# Mutating an antibody Fv against a Ralstonia HTH luxR-type domain-containing protein

Target sequence: MLAERSPLAQLQERLAPHESRVLHLLLTEAAEKQIAEQLGLAISTTHSYITNVYRKFGVRGRAGLMSLWLKEMQNR

Starting Fv (heavy chain H: and light chain L:, each numbered sequentially): VH: QVQLQETGGGLVQPGGSMKISCVTSGFTFSDYGMSWVRQSPGKGLEWVAEINTQLAFGTTYYAPSVKGRFTVSRDDSQNMVYLQMNNLRAEDTGIYYCAQIDSDIWGMGYWGQGTTVTVSS VL: DIVLTQTPLTLPVSPGQRATISCRASQSSDDVDYDYYNWYQQKPGQPPKLLVHAATNLASGVPARFSGSGSGTDFTLTIHPVEPEDFATYYCQQMSDFYVTFGGGTKLEIK

In silico complex, binder last:
Amino acid sequence: MLAERSPLAQLQERLAPHESRVLHLLLTEAAEKQIAEQLGLAISTTHSYITNVYRKFGVRGRAGLMSLWLKEMQNR
Amino acid sequence: QVQLQETGGGLVQPGGSMKISCVTSGFTFSDYGMSWVRQSPGKGLEWVAEINTQLAFGTTYYAPSVKGRFTVSRDDSQNMVYLQMNNLRAEDTGIYYCAQIDSDIWGMGYWGQGTTVTVSS
Amino acid sequence: DIVLTQTPLTLPVSPGQRATISCRASQSSDDVDYDYYNWYQQKPGQPPKLLVHAATNLASGVPARFSGSGSGTDFTLTIHPVEPEDFATYYCQQMSDFYVTFGGGTKLEIK
């Protein structure tokens, strides 16, 4: 078993549990309102979790976030 | 103390190539994205390129005016960011700044003093 | 592509007065795609200096006479009272997912 984790695994470990759930829905193209409804969160809380996910991944939006998964697939 | 210093500017003929560099100190370079921004009297400030951290796969982004001609790169072991400029044109003339991108605020809080690139016959 | 339009291009004011600089984006990002609006000050022979980030937040060390406001596509930098050291060029900036755009600049001049 390798001791060093992939870049995406390292980034995902920086997320709080609520942020991890938000990440997975962001990757499904769900709208902010849909994410809030599915997770039982207020819109303002959902917004904060989304921006924290972007900040922790060093990206500014959903397409940038998704591109990280494409980059990881290319490096396999 | 955070410092950024650009070098490598000068005079180049149209169609020529030039590589400029930015050496950094006073912060953990590998934690930050970096950007090149240029300025000429006729254009004001113009964003040129950006490179993300290695954890974000060193992803690069370019302004449409330079895409295909310019390449941004980084060397985290030396705390440096580079800009390779090919097929240079008169409109590429300007002062080139490197800047640190702070993802906690999504702003460019630290800039170098700039290096001048002049594209002229 | 987003265009940032700054008005006015040149703003003459006297020290002690209020200066108001506007920045308008041609469009905004949608839903979960956020745009980040910043203001920079630049004096001759110097690099730009970050004044405001996220439209309203003063950067460290920036005097309280500067303030940013606005939302959506319309943003304002206000300086009150204008001090002699504030005569400079001001740029708005938008950072989005794949690109960064600057406004054309506003030169604050002594009246």

All structures and outcomes here are computed predictions, and none has been tested by experiment.

## Round 1: H:S103D and L:F98D

H:Ser103 grazes target Arg55, while L:Phe98 rests against target Ala63 and Gly64. With both changed to aspartate, predicted binding shows a loss relative to the starting design, which remains the incumbent.

H:Asp103 only brushes target Arg55 and Gly58, and L:Asp98 has no lasting contact, although H:Thr59 now meets target Lys71. Losing the ring's cover over a small nonpolar patch may be the cost, but neither mutation is tested alone.

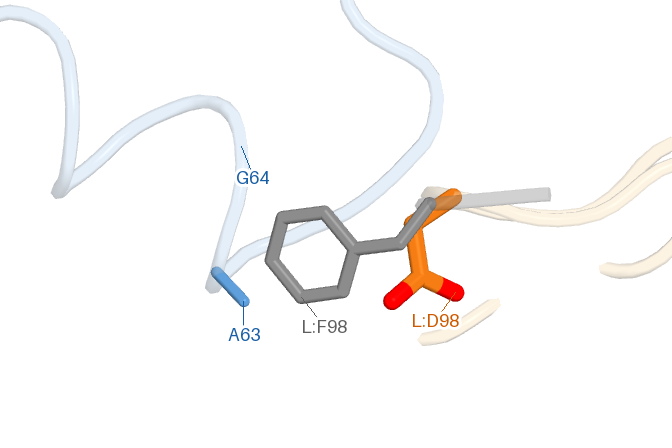
L:F98D beside target Ala63 and Gly64, with the old side chain gray, the new one orange and target residues blue. In every panel, a dashed line is a polar contact in that particular model; the text counts only contacts that most of the models share.

## Round 2: L:D97E

L:Asp97 touches target Gly61 and hydrogen-bonds to the backbone of Gly61, Ala63 and Gly64. Should the binder carry L:D97E, its affinity is predicted to rise, so this variant becomes the incumbent.

Glutamate bonds to the backbone of target Arg62, Ala63 and Gly64 and lies against Arg60, Gly61 and Ala63. H:Thr59 also reaches target Lys71. Backbone NH groups at the start of a helix suit a carboxylate, and the longer side chain probably reaches these ones more comfortably.

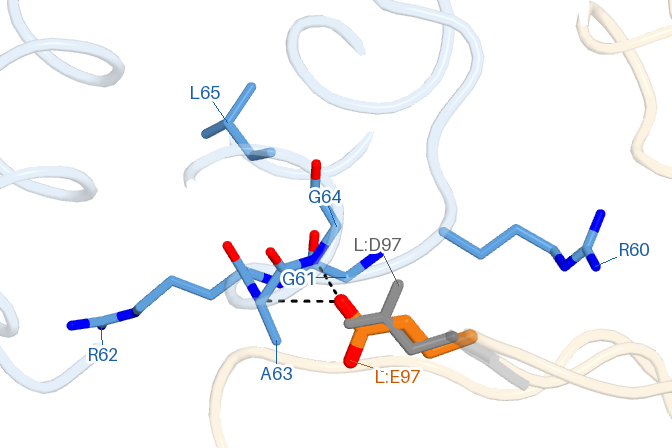
L:D97E with target residues Arg60 through Leu65.

## Round 3: H:A56L

H:Ala56, in faint contact with target Phe57 and Leu68, becomes leucine. The binder's modelled grip is thereby greatly loosened, and the incumbent stays.

Leucine presses against target Phe57, Gly58 and Leu68, but neighboring H:Leu55 loses target Gln10. The added bulk may push the loop out of position.

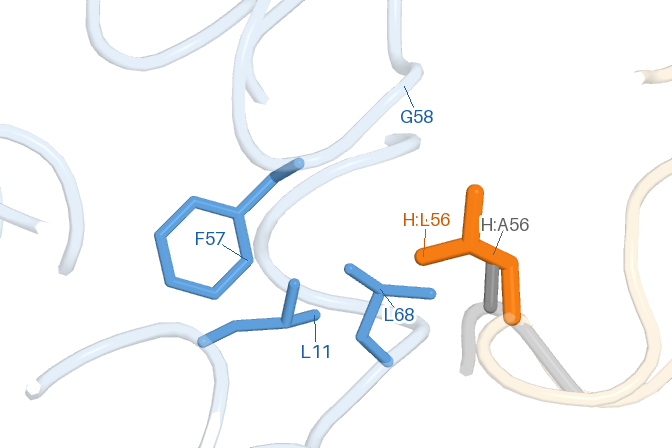
H:A56L among target Leu11, Phe57, Gly58 and Leu68.

## Round 4: L:Y34G

L:Tyr34 hydrogen-bonds to target Glu32 and His47 and lies against His47, Ile50 and Tyr54. After L:Y34G, the binder is expected to lose affinity relative to the incumbent, so tyrosine is kept.

Glycine makes only a backbone hydrogen bond with target Arg60. Having no side chain here may leave the loop too flexible.

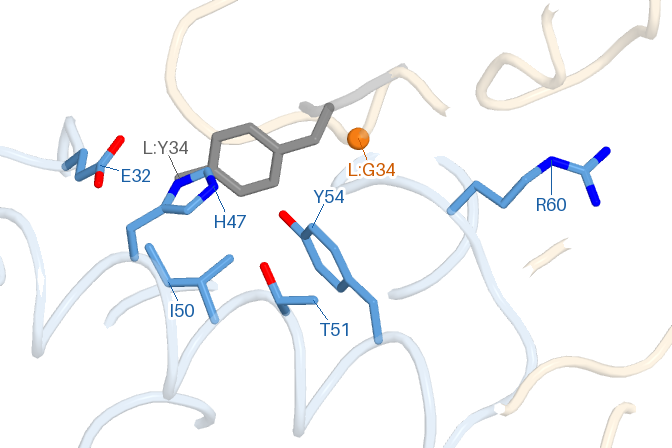
L:Y34G with target Glu32, His47, Ile50, Tyr54 and Arg60.

## Round 5: H:F57L and H:D104A

H:Phe57 contacts target Pro7, Leu8, Leu68, Lys71 and Glu72, and H:Asp104 forms a salt bridge with target Arg55. Relative to the incumbent, the two mutations make the predicted interaction stronger, and both are carried forward.

H:Leu57 keeps these partners except Glu72, while H:Ala104 scarcely reaches Arg55. H:Ser103 now lies against that arginine, and H:Asn52 gains a bond to the backbone of target Phe57 and contact with Gly58. H:Thr59 leaves target Lys71. Smaller side chains may let the loops settle closer, offsetting the lost salt bridge, but the credit cannot be divided.

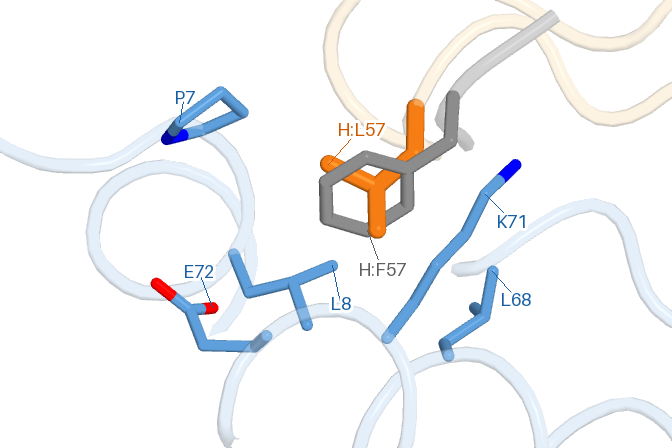
H:F57L among target Pro7, Leu8, Leu68, Lys71 and Glu72.

## Round 6: H:E50L

H:Glu50 forms a salt bridge with target Arg60. When binding is computed for the H:E50L variant, the result is a large loss, and the incumbent stands.

The variant has no reliably predicted placement on the target. Several binder residues surround Arg60, and enclosing its charge without this acidic partner is probably costly.

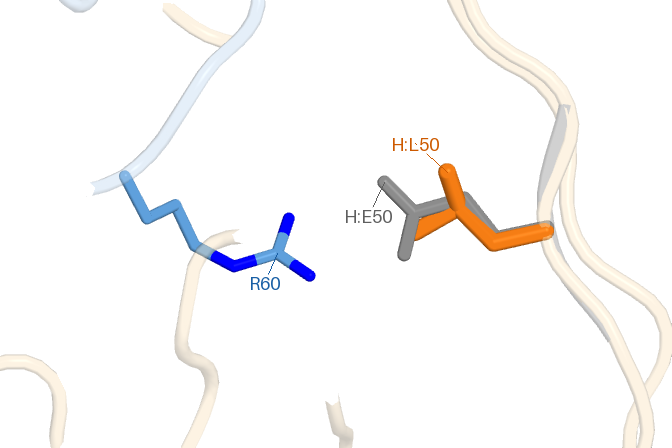
H:E50L near target Arg60, with the variant overlaid on the incumbent's pose.

## Round 7: H:N52L and H:L57T

H:Asn52 hydrogen-bonds to the backbone of target Phe57 and Gly58, while H:Leu57 contacts target Pro7, Leu8, Leu68 and Lys71. Should the binder carry both mutations, its affinity is expected to fall sharply. Neither is kept.

H:Leu52 merely skims target Gly58 and Val59. H:Thr57 gains a hydrogen bond to target Lys71 but gives up Pro7 and Leu8. H:Leu55 and H:Ser103 also lose target Gln10 and Arg55, respectively. Both the missing backbone bonds and the reduced nonpolar cover could contribute.

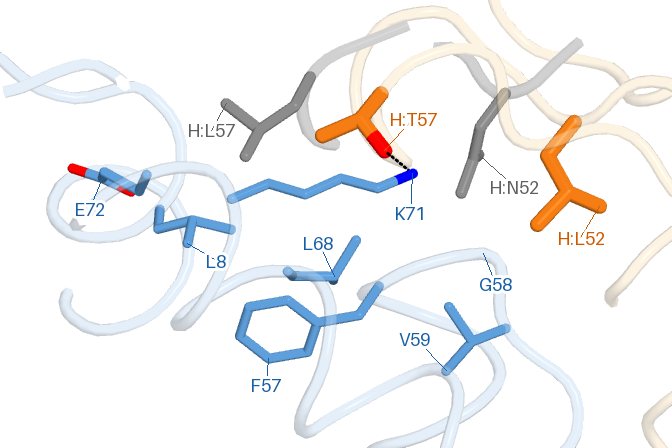
H:N52L and H:L57T with target Leu8, Phe57, Gly58, Val59, Leu68 and Lys71.

## Round 8: H:E50I and H:L57I

Isoleucine replaces both H:Glu50, the partner of target Arg60, and H:Leu57, which sits by target Pro7, Leu8, Leu68 and Lys71. The predicted grip is thereby much weakened, and the incumbent is unchanged.

The complex is too uncertain for its contacts to be read. Given round 6, losing the salt bridge could suffice, so the effect of H:L57I remains unknown.

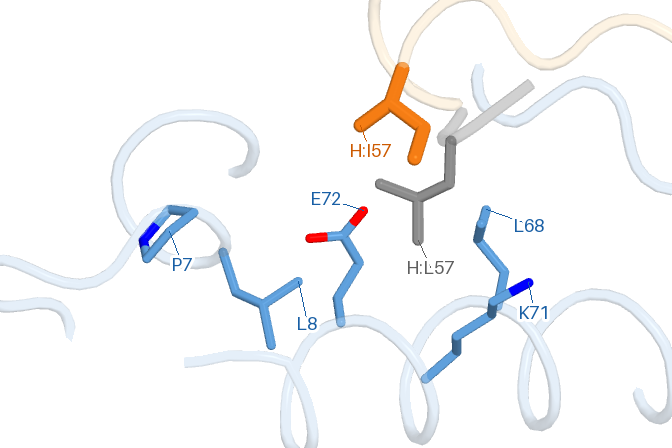
H:L57I with target Pro7, Leu8, Leu68, Lys71 and Glu72.

## Round 9: L:Y34T and L:E97Q

L:Tyr34 contacts target Glu32, His47, Ile50, Thr51 and Tyr54, and L:Glu97 bonds to the target backbone from Arg62 to Gly64. After both mutations, the binder shows lower computed affinity than the incumbent, and the pair is dropped.

L:Thr34 makes only a backbone bond with target Arg60, and L:Gln97 retains only its contact with target Gly61. A neutral amide probably suits the helix start less well, though the threonine may share responsibility.

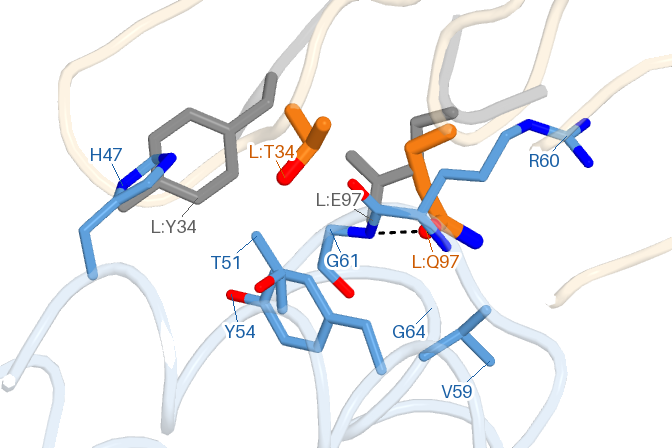
L:Y34T and L:E97Q with target His47, Thr51, Tyr54, Arg60, Gly61 and Gly64.

## Round 10: L:Y34N

L:Tyr34, with its bonds to target Glu32 and His47 and its ring against the adjoining surface, now becomes asparagine. Relative to the incumbent, this makes the modelled interaction neither stronger nor weaker. Tyrosine stays.

Like glycine, asparagine makes only a backbone bond with target Arg60, and L:Val32 loses target Ala31 and Arg62. The ring therefore appears dispensable, but the contacts do not explain why asparagine fares better than glycine.

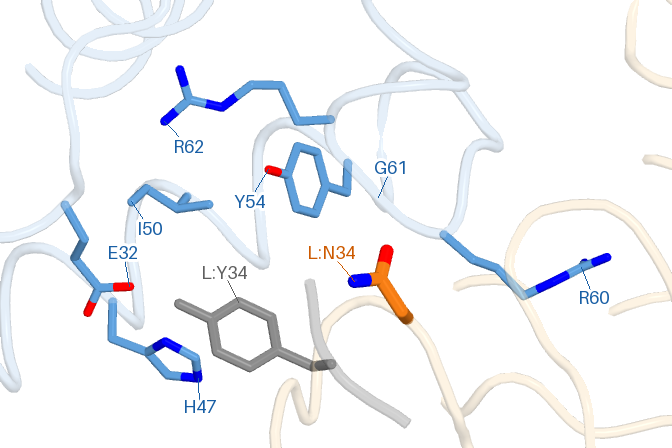
L:Y34N with target Glu32, His47, Ile50, Tyr54 and Arg60.

## Round 11: L:M95E

L:Met95 lies against target Arg60. Binding is modelled for the L:M95E variant, and the result is a loss relative to the incumbent, which is retained.

Glutamate keeps the contact and adds a salt bridge to Arg60, while another forms between H:Asp31 and target Arg14. However, L:Val32 loses target Ala31, Glu32 and Tyr54. With H:Glu50 already pairing with Arg60, a second acid may not repay the cost of shedding its water.

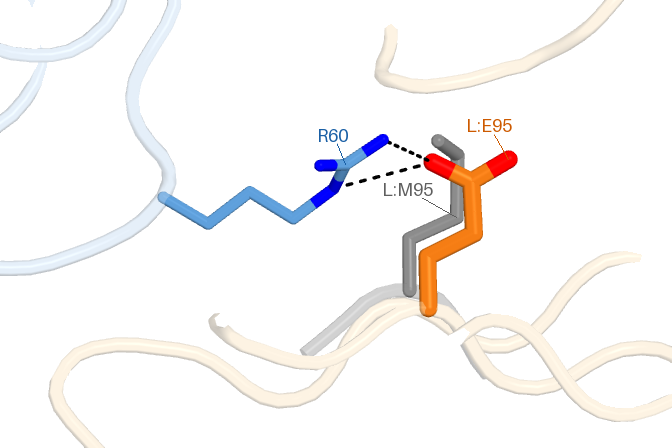
L:M95E beside target Arg60.

## Round 12: H:G33L

H:Gly33 has no persistent contact with the target. Should the binder carry H:G33L, its predicted affinity rises, and the mutation joins the incumbent.

Leucine rests on target Gly58 without disturbing other contacts. It likely fills a gap over the exposed backbone of that glycine.

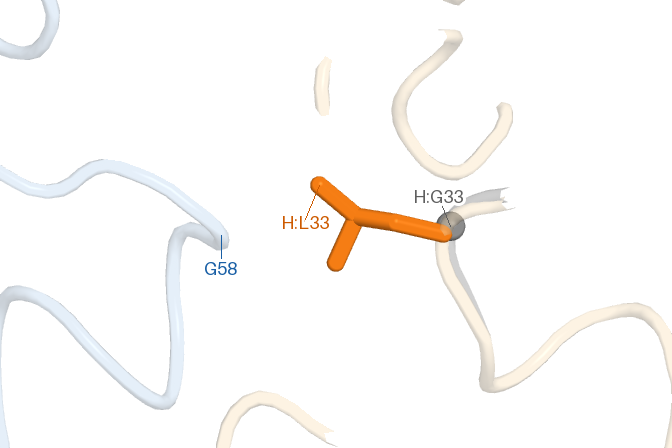
H:G33L beside target Gly58.

## Round 13: H:S103T

H:Ser103, which touches target Arg55 and hydrogen-bonds to its backbone, becomes threonine. The computed grip stays about as it was, and serine is retained.

Threonine keeps the contact without the hydrogen bond, and L:Val32 loses target Arg62. That bond may contribute little, or the added methyl group may compensate.

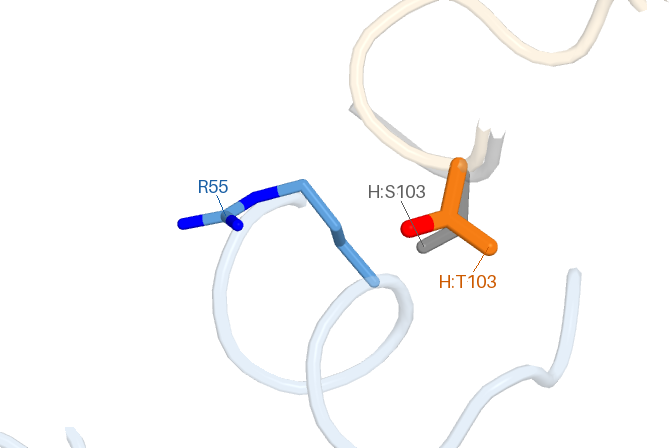
H:S103T beside target Arg55.

## Round 14: H:A56Y

H:Ala56 lightly brushes target Leu11, Phe57 and Leu68. After H:A56Y, the binder is predicted to show a large loss in affinity, so alanine stays.

Tyrosine contacts target Leu11, Lys56, Phe57 and Gly58 and bonds to the Lys56 backbone. Meanwhile, H:Leu33 and H:Asn52 stop packing against Gly58, and H:Asn52 loses its bond to target Phe57. As with leucine, bulk here seems to gain contacts by displacing its neighbors.

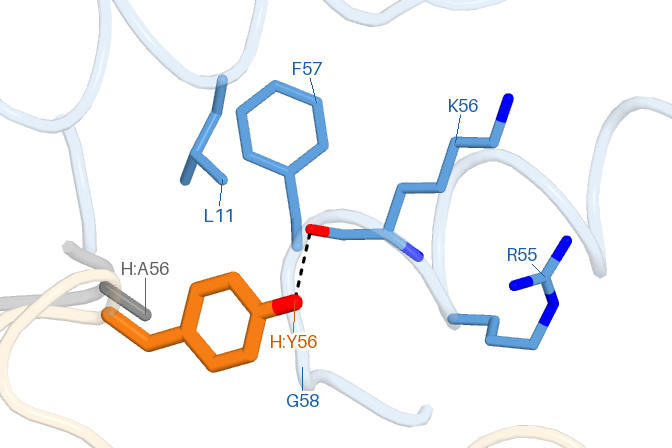
H:A56Y with target Leu11 and Arg55 through Gly58.

## Round 15: L:S96E

L:Ser96 hydrogen-bonds to target Arg60 through its own backbone. Relative to the incumbent, L:S96E leaves the predicted interaction about equally strong, and it is not adopted.

The bond survives, probably because it does not depend on the side chain. L:Asp33 loses target Gly61 and Arg62, and L:Val32 also loses Arg62, at no evident net cost.

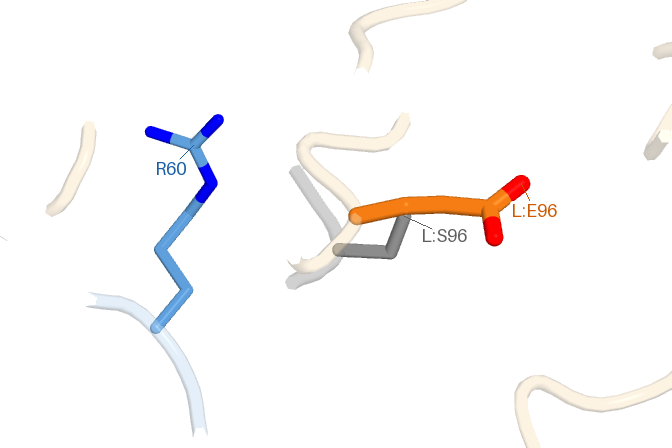
L:S96E beside target Arg60.

## Round 16: H:N52Q

H:Asn52 bonds to the backbone of target Phe57 and Gly58 and sits against Gly58. Predicted binding for the H:N52Q variant shows a large loss, and the incumbent stands.

Glutamine hardly reaches Gly58 and makes neither bond. H:Leu33, H:Leu55 and H:Leu57 lose target Gly58, Gln10 and Pro7, respectively. Since the amide is unchanged, the extra methylene probably misplaces it and crowds the site.

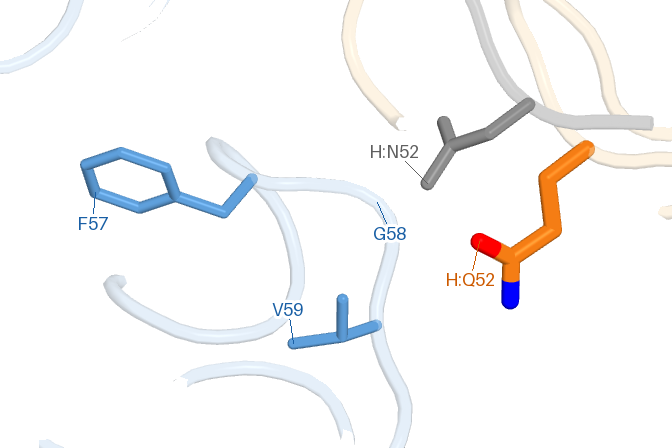
H:N52Q with target Phe57, Gly58 and Val59.

## The final design and what this target wants

The best design carries H:G33L, H:F57L, H:D104A and L:D97E. It is predicted to bind far better than the start, with a confidently modelled interface.

Final sequence: VH: QVQLQETGGGLVQPGGSMKISCVTSGFTFSDYLMSWVRQSPGKGLEWVAEINTQLALGTTYYAPSVKGRFTVSRDDSQNMVYLQMNNLRAEDTGIYYCAQIDSAIWGMGYWGQGTTVTVSS VL: DIVLTQTPLTLPVSPGQRATISCRASQSSDDVDYDYYNWYQQKPGQPPKLLVHAATNLASGVPARFSGSGSGTDFTLTIHPVEPEDFATYYCQQMSEFYVTFGGGTKLEIK

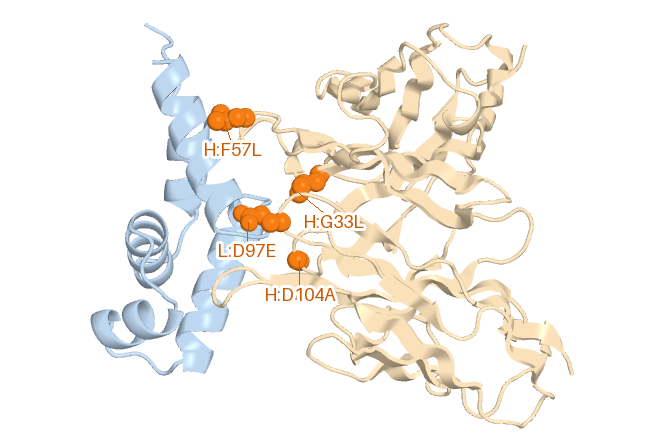
The whole final complex, with the target pale blue, the binder pale orange and the mutated side chains as orange spheres.

The predictions favor a binder built around the target loop from Gly58 to Gly61. Target Arg60 calls for an acidic partner at H:Glu50, with H:Trp106, L:Tyr36 and L:Met95 packed around it. The nearby target backbone favors polar side chains of a particular length: asparagine at H:52 and glutamate at L:97.

Leucine at H:33 usefully covers target Gly58. Leucine also suits H:57, against target Pro7, Leu8 and Leu68, although its gain is seen only together with H:D104A. L:Phe98 appears worth keeping, again on paired evidence. There is some latitude elsewhere, since L:Y34N, L:S96E and H:S103T each leave predicted binding about level.

The predictions argue against nonpolar replacements for H:Glu50, a longer side chain at H:52, bulk at H:56, glycine at L:34 and an extra acid at L:95. At this interface, new contacts tend not to help when they displace existing ones.